Designing a minibinder against a Fido domain protein

A binder for this site on a Fido domain-containing protein from Lactobacillaceae faces a mixed chemical problem. The surface is mostly helical, with leucines and isoleucines lying beside charged and amide side chains. Covering the greasy groups also takes water away from their polar neighbours, which then need new partners.

The target sequence: MNEQAEESYLQQLLVDAKKSATEKSIELMYHLMCNQIFWDGNKRTATLIANKYMIDNGIGLINIPLDYWAEWNQLIADYYYDNDMCKLKEWTYKVGIQGIDTYQRK

The starting binder, 80 residues long: QSDFASLLRFIYSARFIKREYKEDLKNLSPSQRKYIEEMNEIYDEMMEIMAEGGGSEEYLRKIAKMFKKLDELQEKLAKQ

All structures and outcomes here are computed, not measured, with each effect derived by comparing predicted interfaces. Each mutant is built on and compared with the incumbent, the best design so far. Mutations are always in the binder.

As far as predicted binding goes, methionine 50 to lysine, leucine 60 to phenylalanine, alanine 64 to valine and phenylalanine 67 to tyrosine are together about neutral. Val64 reaches target Tyr103 and Tyr67 hydrogen bonds to the backbone of target Leu48, but position 50 loses its backbone hydrogen bond to target Asn63. Gains and losses may cancel, and the starting design stays.

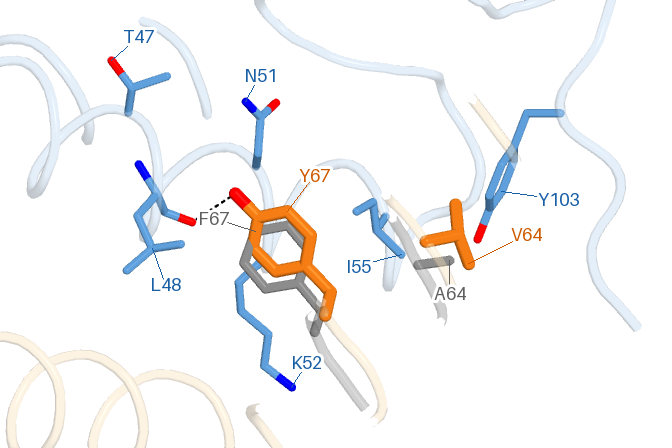
Phenylalanine 67 to tyrosine and alanine 64 to valine, with old side chains gray, new ones orange, and target residues including Leu48 and Tyr103 blue. Only one of the repeated predictions is pictured each time, with dashes for its possible hydrogen bonds; some don't hold up in repeat predictions, and the text doesn't count them.

The variant with leucine 7 to valine, isoleucine 17 to tryptophan, isoleucine 63 to serine and phenylalanine 67 to tryptophan is a weaker predicted binder. It cannot be placed reliably, so its contacts are unknown. Serine plausibly sacrifices packing against target Leu61, and tryptophan may crowd the space between target Leu48 and Ile55.

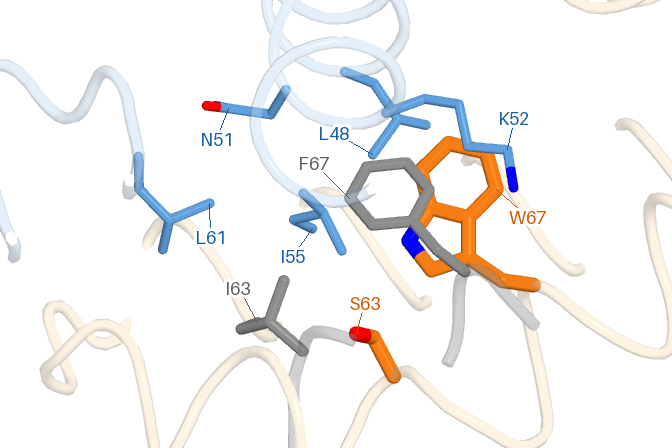
Phenylalanine 67 to tryptophan and isoleucine 63 to serine, with target Leu48, Ile55 and Leu61.

I'd call phenylalanine 4 to tryptophan, leucine 8 to phenylalanine, methionine 47 to isoleucine and alanine 64 to methionine a losing set for predicted binding. Binder Phe4 and Leu8 already rest against target Glu7 and Leu10. Bulkier replacements may not fit, though the mutant's placement is too uncertain to tell.

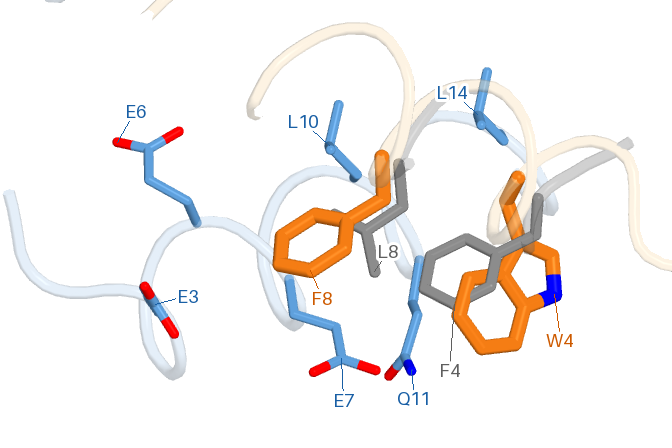
Phenylalanine 4 to tryptophan and leucine 8 to phenylalanine, with target Glu7, Leu10 and Leu14.

Against the incumbent, aspartate 3 to isoleucine, glycine 53 to glutamine, glutamate 57 to proline and lysine 79 to alanine give better predicted binding. Ile3 gains contact with target Tyr53, and Gln53 with target Pro65, while Pro57 and Ala79 have no steady partner. The new packing may outweigh losses such as Glu57's contact with target Thr102. All four mutations carry forward.

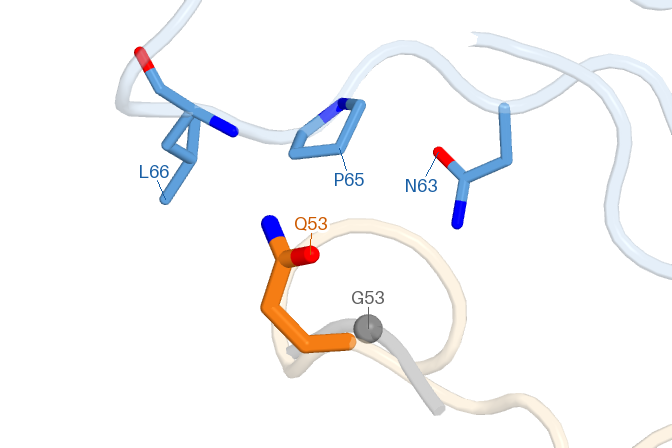
Glycine 53 to glutamine, with target Asn63 and Pro65.

In the complex, leucine 7 to histidine, with tyrosine 59, alanine 64 and phenylalanine 67 each to glutamate, is predicted to reduce affinity greatly. No dependable pose emerges. The original residues cover target Leu10, Leu48, Ile55 and Leu61, and burying charges against such nonpolar groups is probably costly.

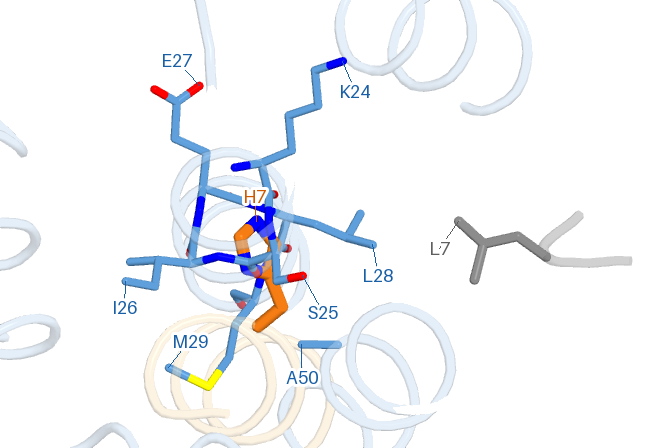
Leucine 7 to histidine, laid onto the earlier pose, with target Leu28 and Met29.

Let's talk about methionine 50 to glutamine with glutamine 53 to asparagine. The pair hurts predicted binding and leaves the pose uncertain. Met50 lies against target Asn63 and Gln53 against target Pro65, so added polarity at one position or shorter reach at the other could loosen this loop's hold.

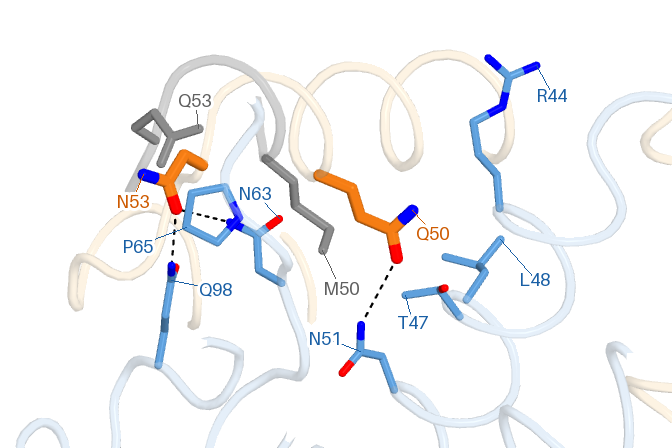
Methionine 50 to glutamine and glutamine 53 to asparagine, with target Asn63 and Pro65.

As far as modelled binding goes, isoleucine 11 to serine with tyrosine 12 to lysine is roughly neutral, and is not kept. The new side chains only graze target Ile49 and Glu3, where the old ones sit snugly. Those contacts may matter little, or binder Leu7's added contact with target Leu14 may compensate.

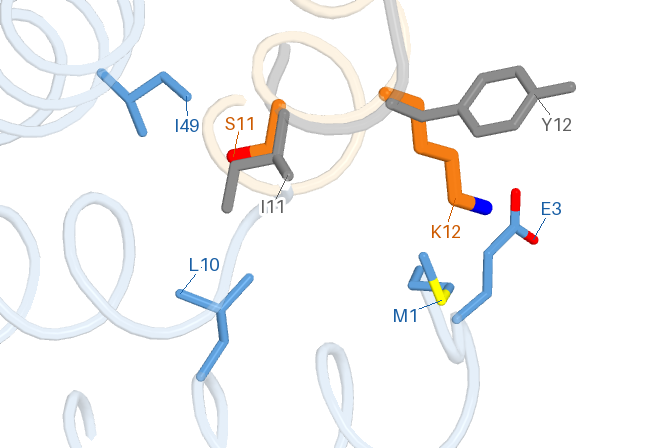
Isoleucine 11 to serine and tyrosine 12 to lysine, with target Glu3 and Ile49.

The variant with methionine 50 to alanine and leucine 60 to tryptophan is a stronger predicted binder and becomes the incumbent. The binder shifts. Position 60 keeps target Leu61 but trades target Gly99 and Ile100 for Thr47 and Asn51, while position 50 moves from target Asn63 to Arg44. Trimming one side chain may make room for the broad indole, although neither mutation is tested alone.

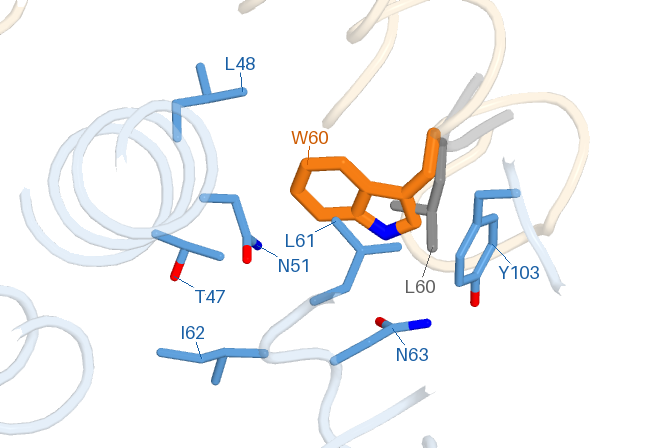
Leucine 60 to tryptophan, old binder laid onto the new pose, with target Thr47, Asn51 and Leu61.

I'd call tyrosine 12 to arginine with isoleucine 63 to arginine a heavy loser for predicted binding. The mutant has no trustworthy pose. In the incumbent, Tyr12 hardly reaches the target whereas Ile63 lies on target Leu48, making the charge at 63 the likelier cause.

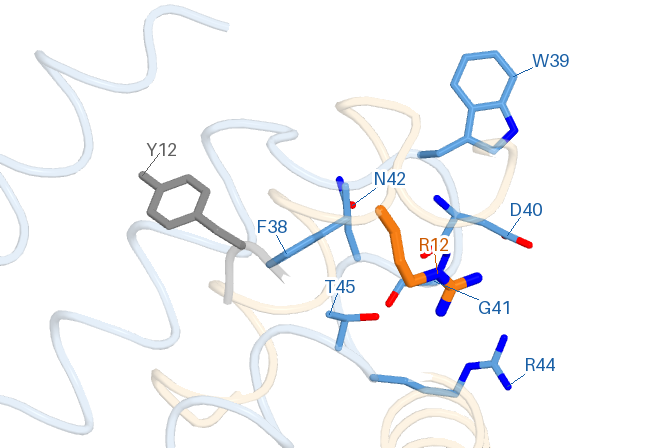
Tyrosine 12 to arginine, laid onto the earlier pose, with target Phe38, Asp40 and Arg44.

Against the incumbent, phenylalanine 4 to isoleucine with methionine 47 to phenylalanine gives better computed binding, and both carry forward. Ile4 keeps target Leu14 and releases target Gln11. Position 47 leaves target Arg44 for Leu48, which binder Phe10 also regains. Covering that leucine with aromatic rings plausibly supplies the gain.

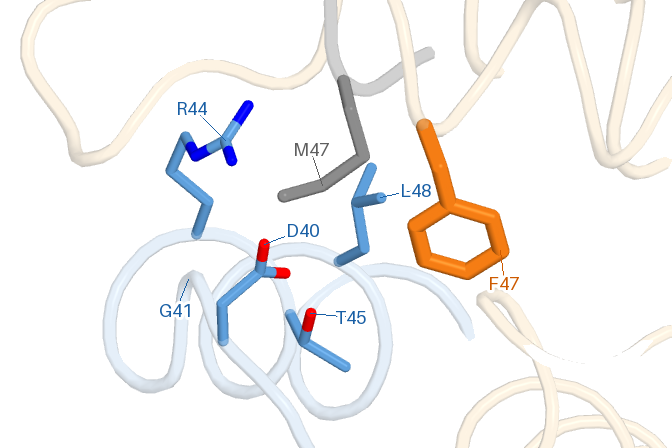
Methionine 47 to phenylalanine, with target Arg44 and Leu48.

In the complex, lysine 18 to valine with alanine 50 to glutamine sharply reduces predicted affinity. Position 18 has little contact either way. Gln50 meets target Thr47 instead of Arg44, and the shifted binder loses Ser6's hydrogen bond to target Lys52 and Phe10's contact with target Leu48. Glutamine may be too long here.

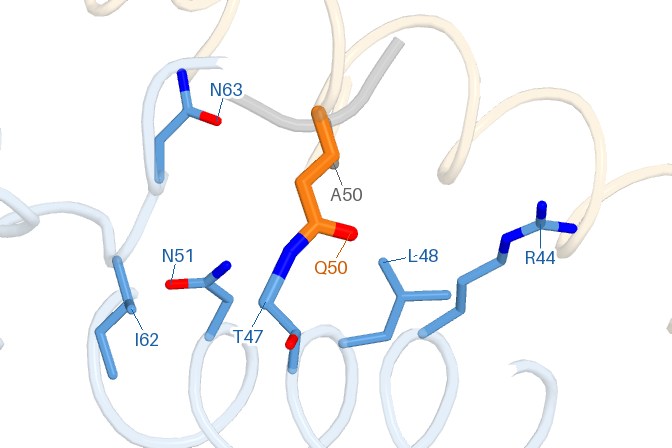
Alanine 50 to glutamine, old binder laid onto the new pose, with target Arg44, Thr47 and Leu48.

Let's talk about leucine 7 to isoleucine with tyrosine 12 to arginine. They hurt predicted binding badly. Previously unengaged, position 12 forms a salt bridge with target Glu3, but the pose moves and position 7 exchanges target Leu14, Ile49 and Lys52 for Leu10. Isoleucine branches nearer the backbone than leucine, which may spoil the fit.

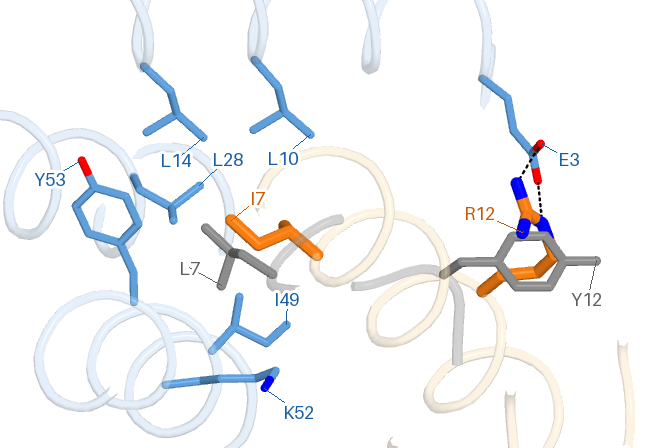
Leucine 7 to isoleucine and tyrosine 12 to arginine, with target Glu3, Leu10 and Tyr53.

As far as predicted binding goes, leucine 28 to methionine with tryptophan 60 to tyrosine is strongly detrimental. Binder position 28 stays off the interface. Tyr60 leaves target Thr47 and Asn51 for Ile55, Gly60 and Ile100 as the binder shifts, suggesting that the larger indole holds the pose.

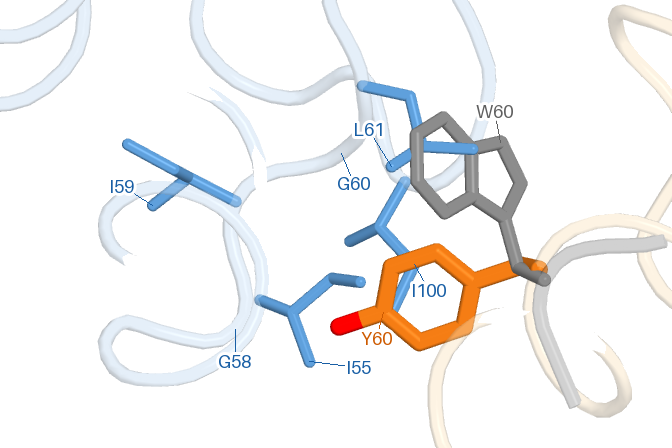
Tryptophan 60 to tyrosine, old binder laid onto the new pose, with target Ile55, Leu61 and Ile100.

The variant with isoleucine 3 to proline, isoleucine 4 to methionine, methionine 46 to leucine and alanine 50 to glutamine is a far weaker predicted binder. Pro3 gives up target Tyr53, Asp56 and Asn57. Gln50 hydrogen bonds to the backbone of target Leu48, but the binder moves, and Ser6 and Leu7 lose target Lys52. The new bond apparently cannot repay these losses.

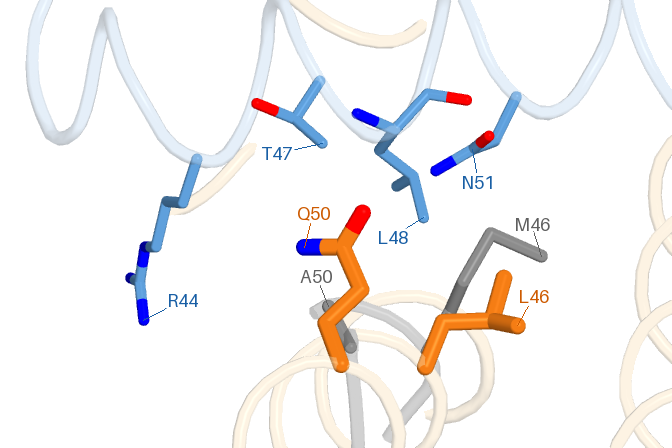
Alanine 50 to glutamine and methionine 46 to leucine, old binder laid onto the new pose, with target Thr47 and Leu48.

I'd call tryptophan 60 to tyrosine with lysine 62 to glutamate a major loser for predicted binding. Position 62 has no steady partner before or after, and Tyr60 again abandons target Thr47 and Asn51 in a displaced pose. Two similar failures with different companion mutations point to the lost tryptophan.

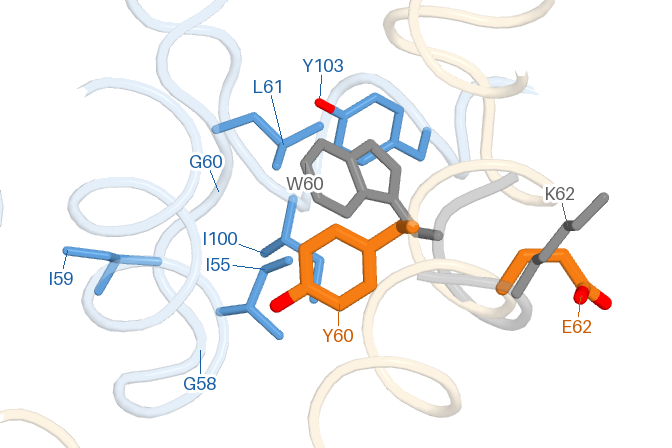
Tryptophan 60 to tyrosine and lysine 62 to glutamate, old binder laid onto the new pose, with target Ile55, Ile100 and Tyr103.

Against the incumbent, alanine 14 to asparagine with lysine 18 to tryptophan gives far worse predicted binding. Ala14 only brushes target Thr45 and Ile49, Lys18 has no lasting contact, and the mutant's placement is unresolved. The contacts do not explain this result.

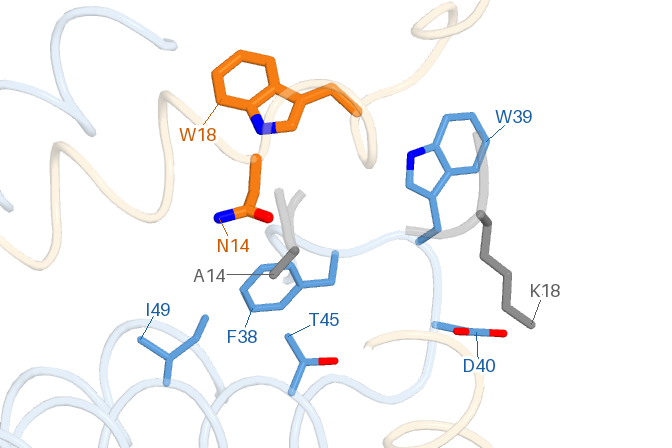
Lysine 18 to tryptophan and alanine 14 to asparagine, laid onto the earlier pose, with target Phe38, Thr45 and Ile49.

In the complex, alanine 14 to threonine, alanine 50 to methionine, glutamine 53 to glutamate and arginine 61 to glutamine greatly reduce expected affinity. The incumbent's Gln53 now hydrogen bonds to target Thr47 and the backbone of target Asn63 and Ile64, beside target Trp69 and Trp72. Glu53 keeps none of this, perhaps because a carboxylate cannot donate hydrogen bonds. Position 61 also loses target Tyr103 and Gln104, and positions 14 and 50 grow, so the blame may be shared.

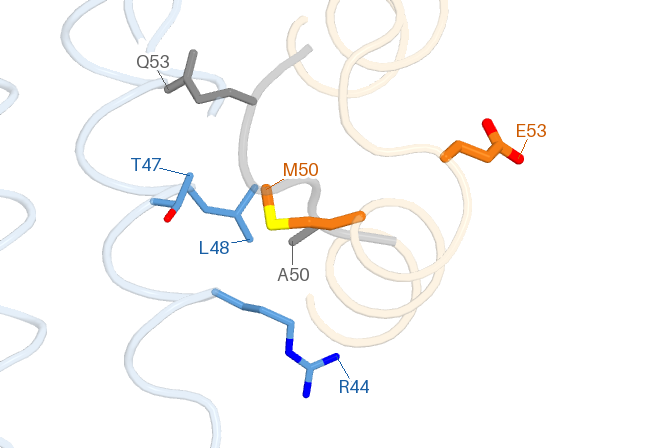
Glutamine 53 to glutamate and alanine 50 to methionine, old binder laid onto the new pose, with target Arg44, Thr47 and Leu48.

The best design overall carries Ile3, Ile4, Phe47, Ala50, Gln53, Pro57, Trp60 and Ala79. It is predicted to bind far better than the start, through a confidently modelled interface.

Its sequence: QSIIASLLRFIYSARFIKREYKEDLKNLSPSQRKYIEEMNEIYDEMFEIAAEQGGSPEYWRKIAKMFKKLDELQEKLAAQ

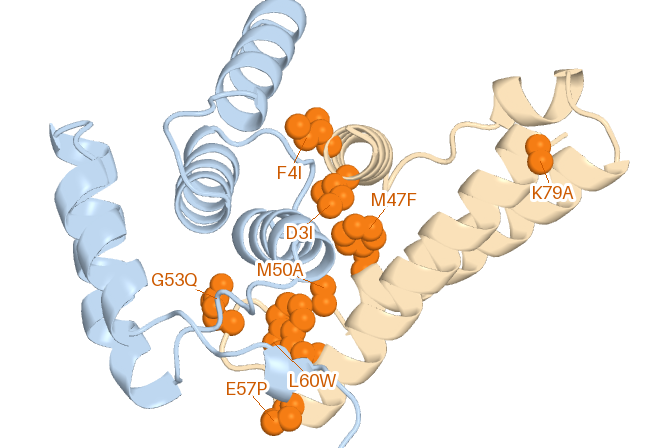
The whole final complex, target pale blue and binder pale orange, with side chains that differ from the start as orange spheres.

The predictions favor a binder that surrounds target Leu48 with nonpolar side chains, here Phe10, Met46, Phe47, Ile63 and Phe67. On the binder's first helix, Ile3 and Leu7 extend that cover to target Tyr53, while binder Ser6 and Asp71 give target Lys52 polar partners. The predictions also favor tryptophan at 60 against target Thr47, Asn51 and Leu61, a small residue at 50 to accompany it, and a hydrogen-bonding glutamine at 53.

Since the mutations come in groups, the cautions are inferences: avoid charges in the nonpolar centre, tyrosine in place of Trp60, long side chains at 50 once Trp60 is present, and replacements for Leu7. In these models, an extra salt bridge or hydrogen bond does not make up for disturbed packing.